# Mutations in a minibinder against a Bacteroidota sigma-70 factor

The starting design is a 71-residue helical minibinder that rests its third and fourth helices against an RNA polymerase sigma-70 factor from unclassified Bacteroidota, possibly a single domain of that protein. All structures and binding outcomes here are computed, not measured.

Target: MPEIQDYNLAIQIKEGNKQAFDRLFLKYFNPLYRYAFNLCKNKAIAEDSVQQTFIKIWKNTRSIPTDIAIGKILFTYTHNQMIDELRKENARKKYEDSLIQNSAIYTFEENKEDKQRTKAIIESAIDKLPEKSKEIFRLAKQEGLTHDEIAEYLKISPKTVENQLGNAYKKLREYLNPYKEIL

Starting design: PSFVERVISYGRKFLGDDDDSPQMQFVIRSAELLSRILSEEDKRSLLELLEESKEIQDVLMWIRVFLYFFQ

Here is the predicted structure of the unmutated complex.
Amino acid sequence: MPEIQDYNLAIQIKEGNKQAFDRLFLKYFNPLYRYAFNLCKNKAIAEDSVQQTFIKIWKNTRSIPTDIAIGKILFTYTHNQMIDELRKENARKKYEDSLIQNSAIYTFEENKEDKQRTKAIIESAIDKLPEKSKEIFRLAKQEGLTHDEIAEYLKISPKTVENQLGNAYKKLREYLNPYKEIL
Amino acid sequence: PSFVERVISYGRKFLGDDDDSPQMQFVIRSAELLSRILSEEDKRSLLELLEESKEIQDVLMWIRVFLYFFQ
């Protein structure tokens, strides 16, 4: 469930409230920047992607969905903006080519069907996580939130976040173990 | 030692010093990529999971899991 403070901020921003927008910006700028920078390792692209995200929010305030957590929306916009900037500068192509070249070094065929099977197996294992662990795991790994940010977002202690992530890894080990040879 | 060196050492723990083997090349290349894209928290988590690994297939599994989030 989205935090009541974030839900109220989203409603206020939808109504044009500048102070609510500033509070959202202050809360999410660093997590979004860290997310983008960890993916692209380019300070300028990461900063621009986050800035463009907030510009997009402000220009489209009436279109903000309020039935989806605003943090998820912000990470999605930032990711898409970052990919677009990387494509323009050919940096994404170099990153993708590096992954493709590394795949070929396995000596095993890493064709499209093998990649899709590996993805399906990992995603199925993640989907089998208990709902609390799954949400926390995806926020940490896919959305890039720190333990403290997840704790604040979900209204739980940071220790609970850490314990849930530890439990998630233990369960993933169990679920993935039968498939280790074909991953 | 660097993150890359630590990941490589876990690969060598089970595969020996044959860096030319396909599995070891995957470990080396993946360590280089993951060093560029993982947060410090994720690097620590991966290293802890690799420390707990009992065979090379555990090491390869965790590397693939952490790579999954950057497809």

On the binder's helix 4, Met61, Trp62, Val65, Phe66, Tyr68 and Phe69 cover a largely nonpolar target surface that includes Ile122, Ile126, Phe137, Tyr169, Leu172 and Leu176. The binder's Asp42 forms a salt bridge with target Lys141, Glu52 with target Arg173, and Glu55 and Asp58 with target Lys180.

Each step mutates the parent sequence, the best design so far, and is compared with it. Residues belong to the binder unless assigned to the target.

## Step 1: arginine in place of Asp42, proline in place of Phe70

The variant scores far below the parent sequence and has no reliable pose. Arginine puts a positive charge where aspartate paired with target Lys141. Phe70 had no steady contact, but proline could distort the end of helix 4. Either mutation may be responsible.

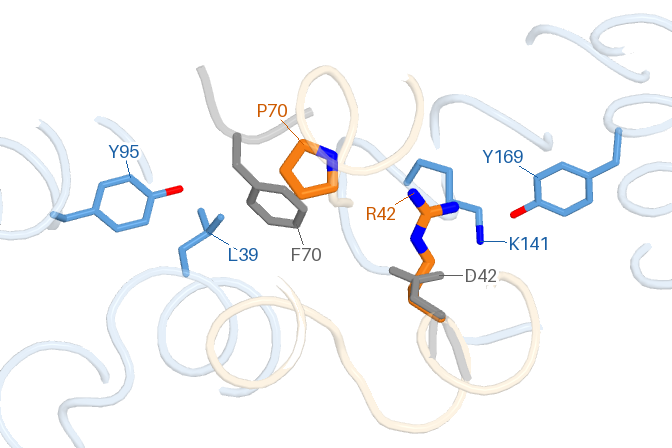
Arg42 and Pro70, laid onto the parent pose, near target Lys141 and Tyr169, with old side chains gray, new ones orange and target residues blue. Here and below, any dashes link polar atoms that lie close in one sampled model; the text follows the consensus of the predictions, so the two can differ.

## Step 2: phenylalanine in place of Glu52, valine in place of Asp58

Predicted binding is weaker. The salt bridges to target Arg173 and Lys180 from these positions disappear: Phe52 finds no steady partner, and Val58 only grazes the target. The binder shifts and Arg64 pairs with target Glu110, apparently without making up the loss.

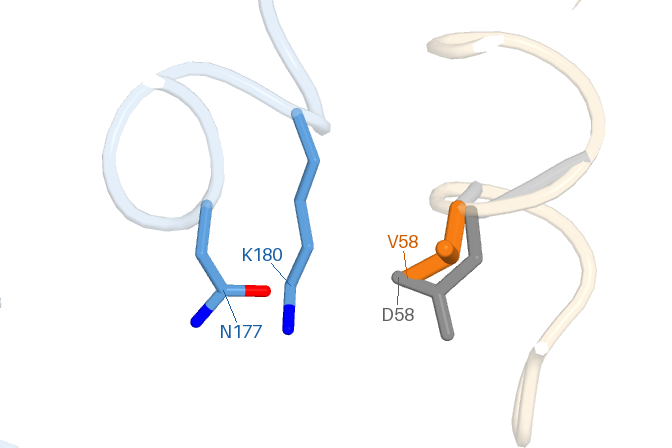
Valine in place of Asp58 near target Asn177 and Lys180, with the old binder laid onto the new pose.

## Step 3: alanine in place of Ser30, lysine in place of Asp58

Predicted affinity falls, and the binder's placement becomes uncertain. Ser30, on helix 2, made no steady contact, whereas Asp58 paired with target Lys180. Repulsion between the two lysines is a plausible cause, though the mutations are not separated.

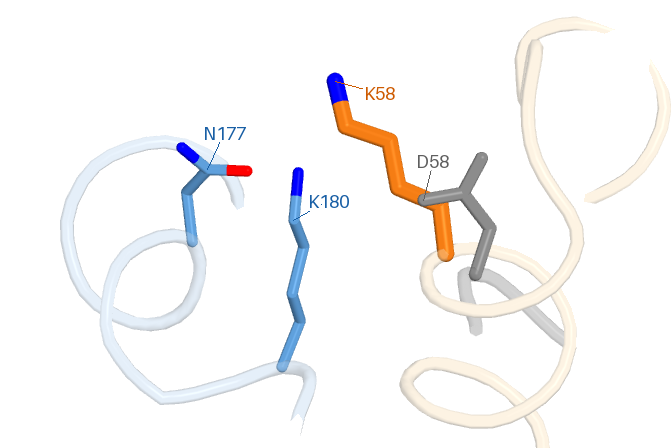
Lysine in place of Asp58, beside target Asn177 and Lys180.

## Step 4: glycine in place of Ile37, glutamate in place of Asp42

Predicted binding is essentially unchanged, and the parent sequence stays. Glu42 keeps the salt bridge to target Lys141, suggesting that either acid serves. Ile37 had no steady contact, and glycine merely brushes target Leu39.

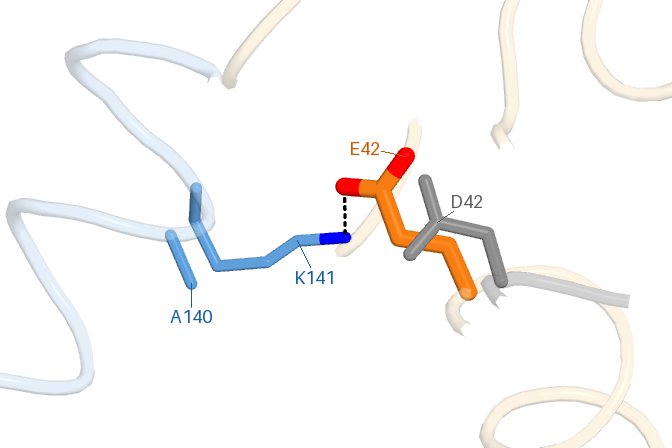
Glutamate in place of Asp42, beside target Ala140 and Lys141.

## Step 5: lysine in place of Arg29, glycine in place of Met61

This pair is predicted to bind much worse, with no dependable pose. Arg29 only skimmed target Ile105, but Met61 nestled among target Arg173, Leu176, Lys180 and Leu183. Glycine probably leaves that space empty and loosens helix 4.

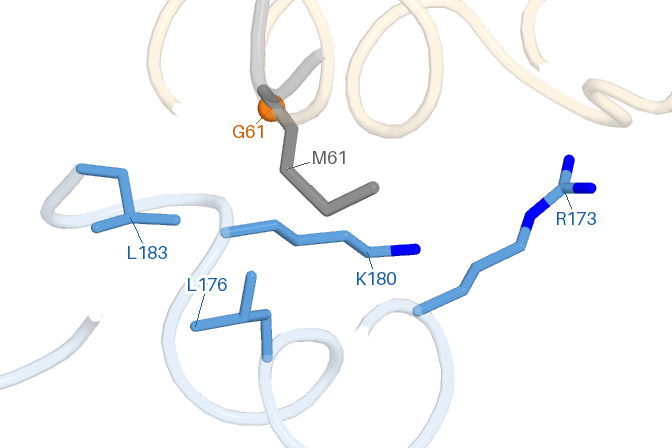
Glycine in place of Met61, amid target Arg173, Leu176, Lys180 and Leu183.

## Step 6: leucine in place of Glu41

The mutation is predicted to weaken binding. Leucine lies against target His147 as glutamate did, although the pose shifts. The contacts offer no clear explanation.

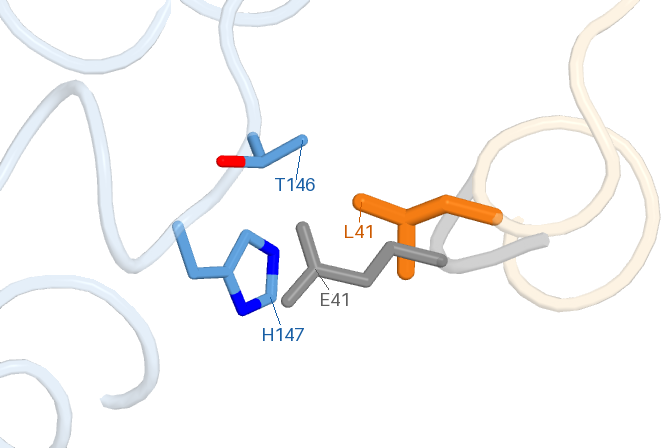
Leucine in place of Glu41, beside target Thr146 and His147.

## Step 7: serine in place of Leu38, phenylalanine in place of Met61

Predicted affinity falls sharply, and no pose can be trusted. A rigid ring may fit poorly where flexible methionine lay against target Leu176 and Leu183. Leu38, in a loop, had no steady target contact but might support the binder's fold.

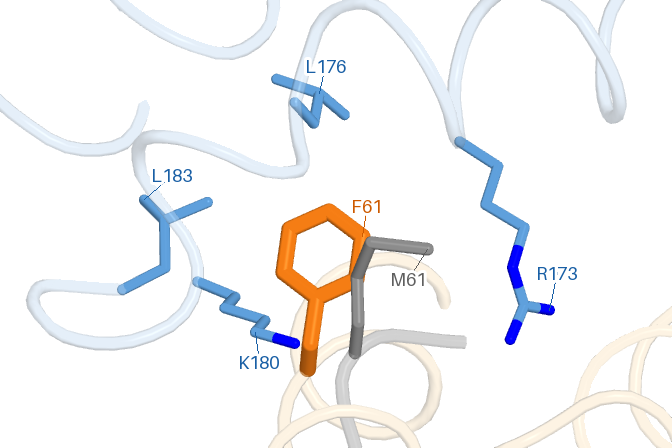
Phenylalanine in place of Met61, amid target Arg173, Leu176, Lys180 and Leu183.

## Step 8: glycine in place of Ser30, phenylalanine in place of Leu33

The variant is predicted to bind better and becomes the parent sequence. On helix 2, Gly30 gains a faint contact with target Phe108, while Phe33 loses leucine's faint contact with target Asn102. Such small differences do not explain the gain.

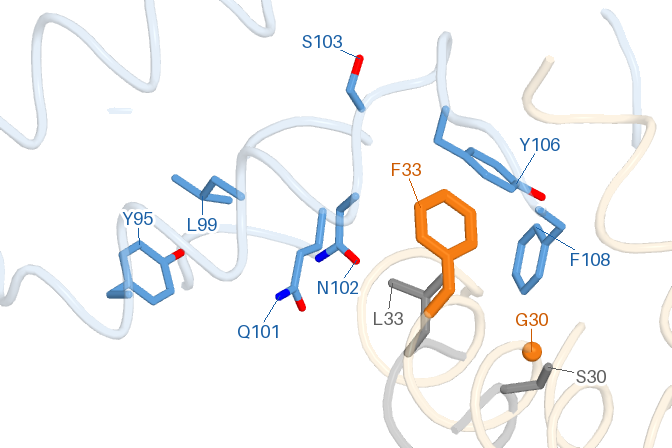
Gly30 and Phe33 replacing serine and leucine, near target Tyr95, Asn102 and Phe108.

## Step 9: serine in place of Glu55, leucine in place of Tyr68

Together these score below the parent sequence. Ser55 cannot keep the salt bridge to target Lys180. Leu68 still meets target Lys119, Ile122 and Glu123 but lacks the tyrosine's hydrogen bond to Glu123. The pose shifts, and Gln71 reaches target Lys115. Either polar loss could matter.

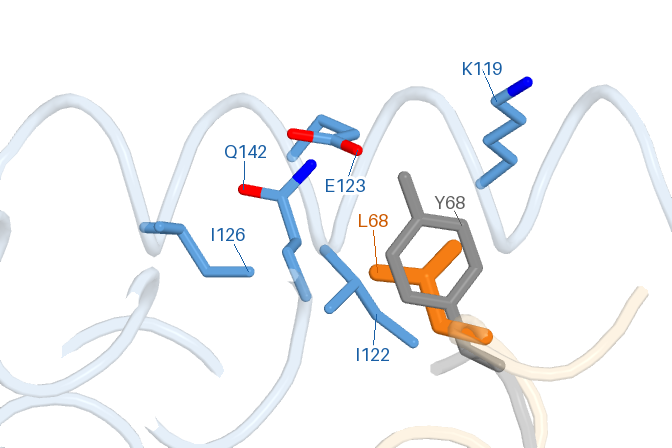
Leucine in place of Tyr68, beside target Lys119, Ile122 and Glu123.

## Step 10: alanine in place of Phe33

Predicted binding is weaker. Phe33 had no steady target contact, and alanine hardly reaches target Ala104, yet Trp62 loses its packing against target Leu172. The ring may act indirectly, perhaps by bracing the binder's helices.

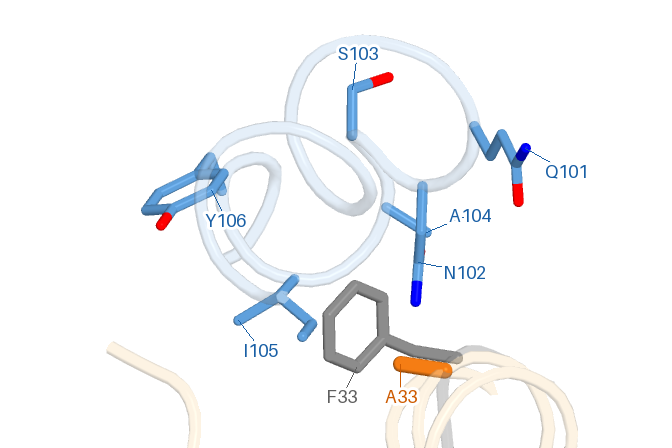
Alanine in place of Phe33, near target residues Gln101 through Tyr106.

## Step 11: lysine in place of Phe69

This variant is predicted to bind worse. The ring sat against target Ile126, Phe137 and Lys141. In a shifted pose, lysine instead hydrogen-bonds to the backbone of target Lys141 and Gln142, while Tyr68 picks up Ile126. These gains seem a poor substitute for aromatic packing.

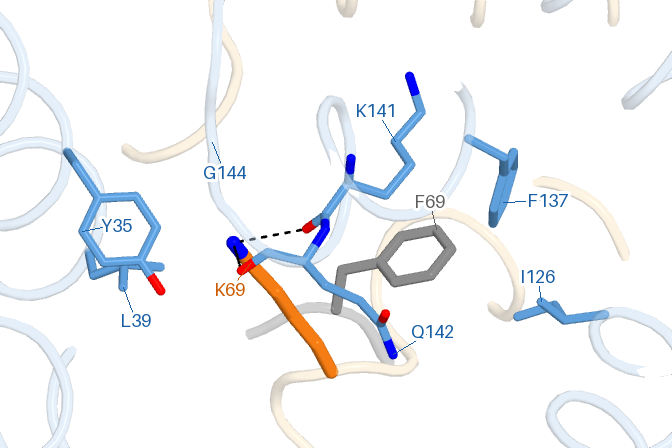
Lysine in place of Phe69, near target Ile126, Phe137, Lys141 and Gln142.

## Step 12: glutamate in place of Arg36, lysine in place of Arg64

Predicted affinity rises, and both mutations are carried forward. Arg36 had no steady contact, whereas Glu36 forms a salt bridge with target Lys94, makes a backbone hydrogen bond with target Arg87 and meets target Ala91. As the pose shifts, Arg29 and Phe33 also engage the target. Lys64 gives up arginine's contacts with target Glu110 and Thr118 but keeps those with target Leu183. The new helix 2 contacts may explain the gain, although neither mutation is tested alone.

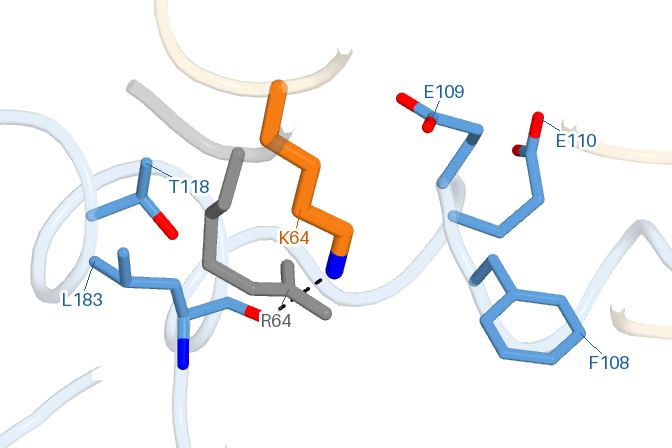
Lysine in place of Arg64, near target Glu110, Thr118 and Leu183.

## Step 13: lysine in place of Glu52, proline in place of Glu55

The variant scores about level with the parent sequence, which is retained. Salt bridges to target Arg173 and Lys180 give way to glancing contacts. These two bridges therefore seem dispensable here, pointing tentatively to positions 58 and 68 in steps 2 and 9.

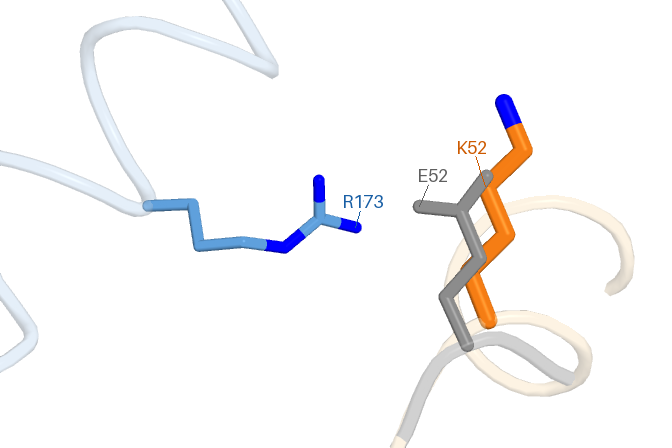
Lysine in place of Glu52, beside target Arg173.

## Step 14: arginine in place of Phe33, valine in place of Leu67

The pair is predicted to weaken binding. Phe33 now rests on target Ala91, Arg92 and Tyr95, while arginine only brushes target Phe108. Val67 loses leucine's light touch on target Tyr95. The pose shifts, and Arg29 and Glu36 lose contacts. As in step 10, the ring may be holding helix 2 in position.

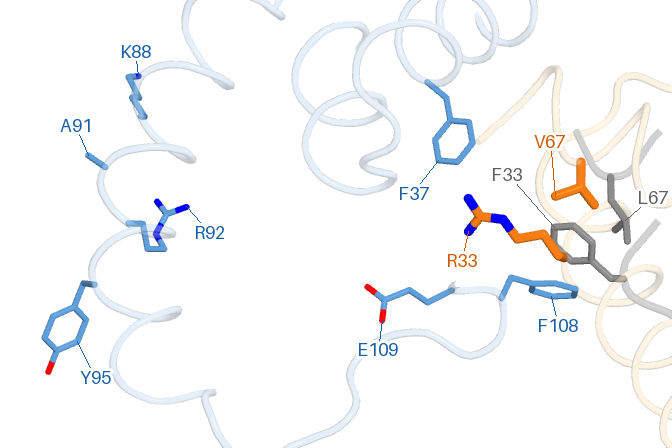
Arg33 and Val67 replacing phenylalanine and leucine, near target Ala91, Arg92, Tyr95 and Phe108.

## Step 15: glutamate in place of Ser45

Predicted binding is stronger, and this becomes the parent sequence. Serine on helix 3 simply lay against target Tyr169. Glutamate keeps that contact and adds a salt bridge to target Lys141 and hydrogen bonds to target His147 and Tyr169. The pose shifts, bringing Tyr68 onto target Ile126 and costing Arg29 and Glu36 some packing. The new polar network likely outweighs those losses.

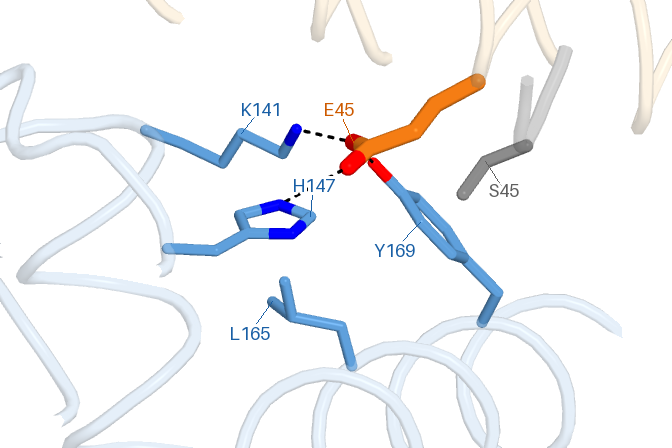
Glutamate in place of Ser45, among target Lys141, His147, Leu165 and Tyr169.

## Step 16: tyrosine in place of Asp58

Predicted affinity falls. Tyrosine lies against target Arg173 and Lys180 and hydrogen-bonds to target Asn177, but aspartate's salt bridge is gone. In the shifted pose, Glu55 also loses its bridge to target Lys180, and Lys64 its hydrogen bond to target Leu183. With steps 2 and 3, this suggests that position 58 needs its negative charge.

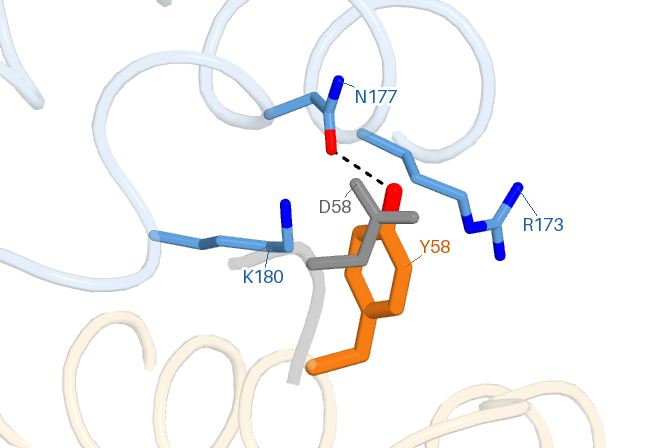
Tyrosine in place of Asp58, beside target Arg173, Asn177 and Lys180.

## The final design

The best design comes from step 15 and carries Gly30, Phe33, Glu36, Glu45 and Lys64. It is predicted to bind far better than the start, with a confidently modelled interface.

Final design: PSFVERVISYGRKFLGDDDDSPQMQFVIRGAEFLSEILSEEDKRELLELLEESKEIQDVLMWIKVFLYFFQ

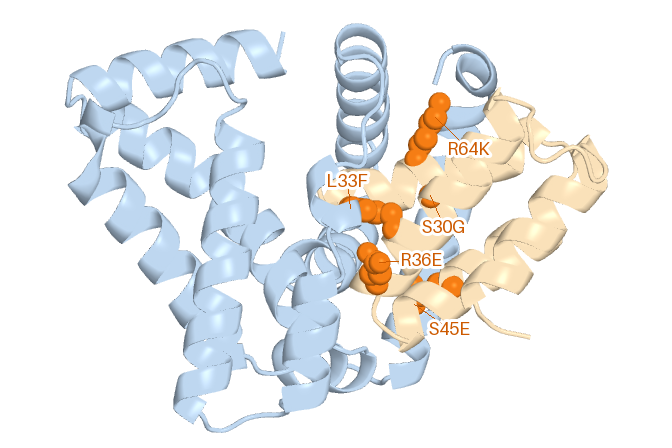
The final complex, with the target pale blue, the binder pale orange and side chains that differ from the start as orange spheres.

## What the target wants from a binder

The predictions favor a nonpolar helix 4 face, with flexible methionine at 61 and aromatic side chains at 68 and 69, though only 69 is tested alone. Trp62, Val65 and Phe66 complete this face but are never varied.

Around it, they favor acids: Glu45 among target Lys141, His147 and Tyr169, aspartate or glutamate at 42, Asp58 opposite target Lys180, and Glu41 over leucine. Positions 52 and 55 appear more tolerant. Phenylalanine is preferred at 33, although helix 2 contacts vary between poses.

The predictions argue against removing the charge at 58, shrinking position 33 or putting lysine at 69. On evidence from paired mutations, they also disfavor glycine or phenylalanine at 61, arginine at 42 and proline at 70.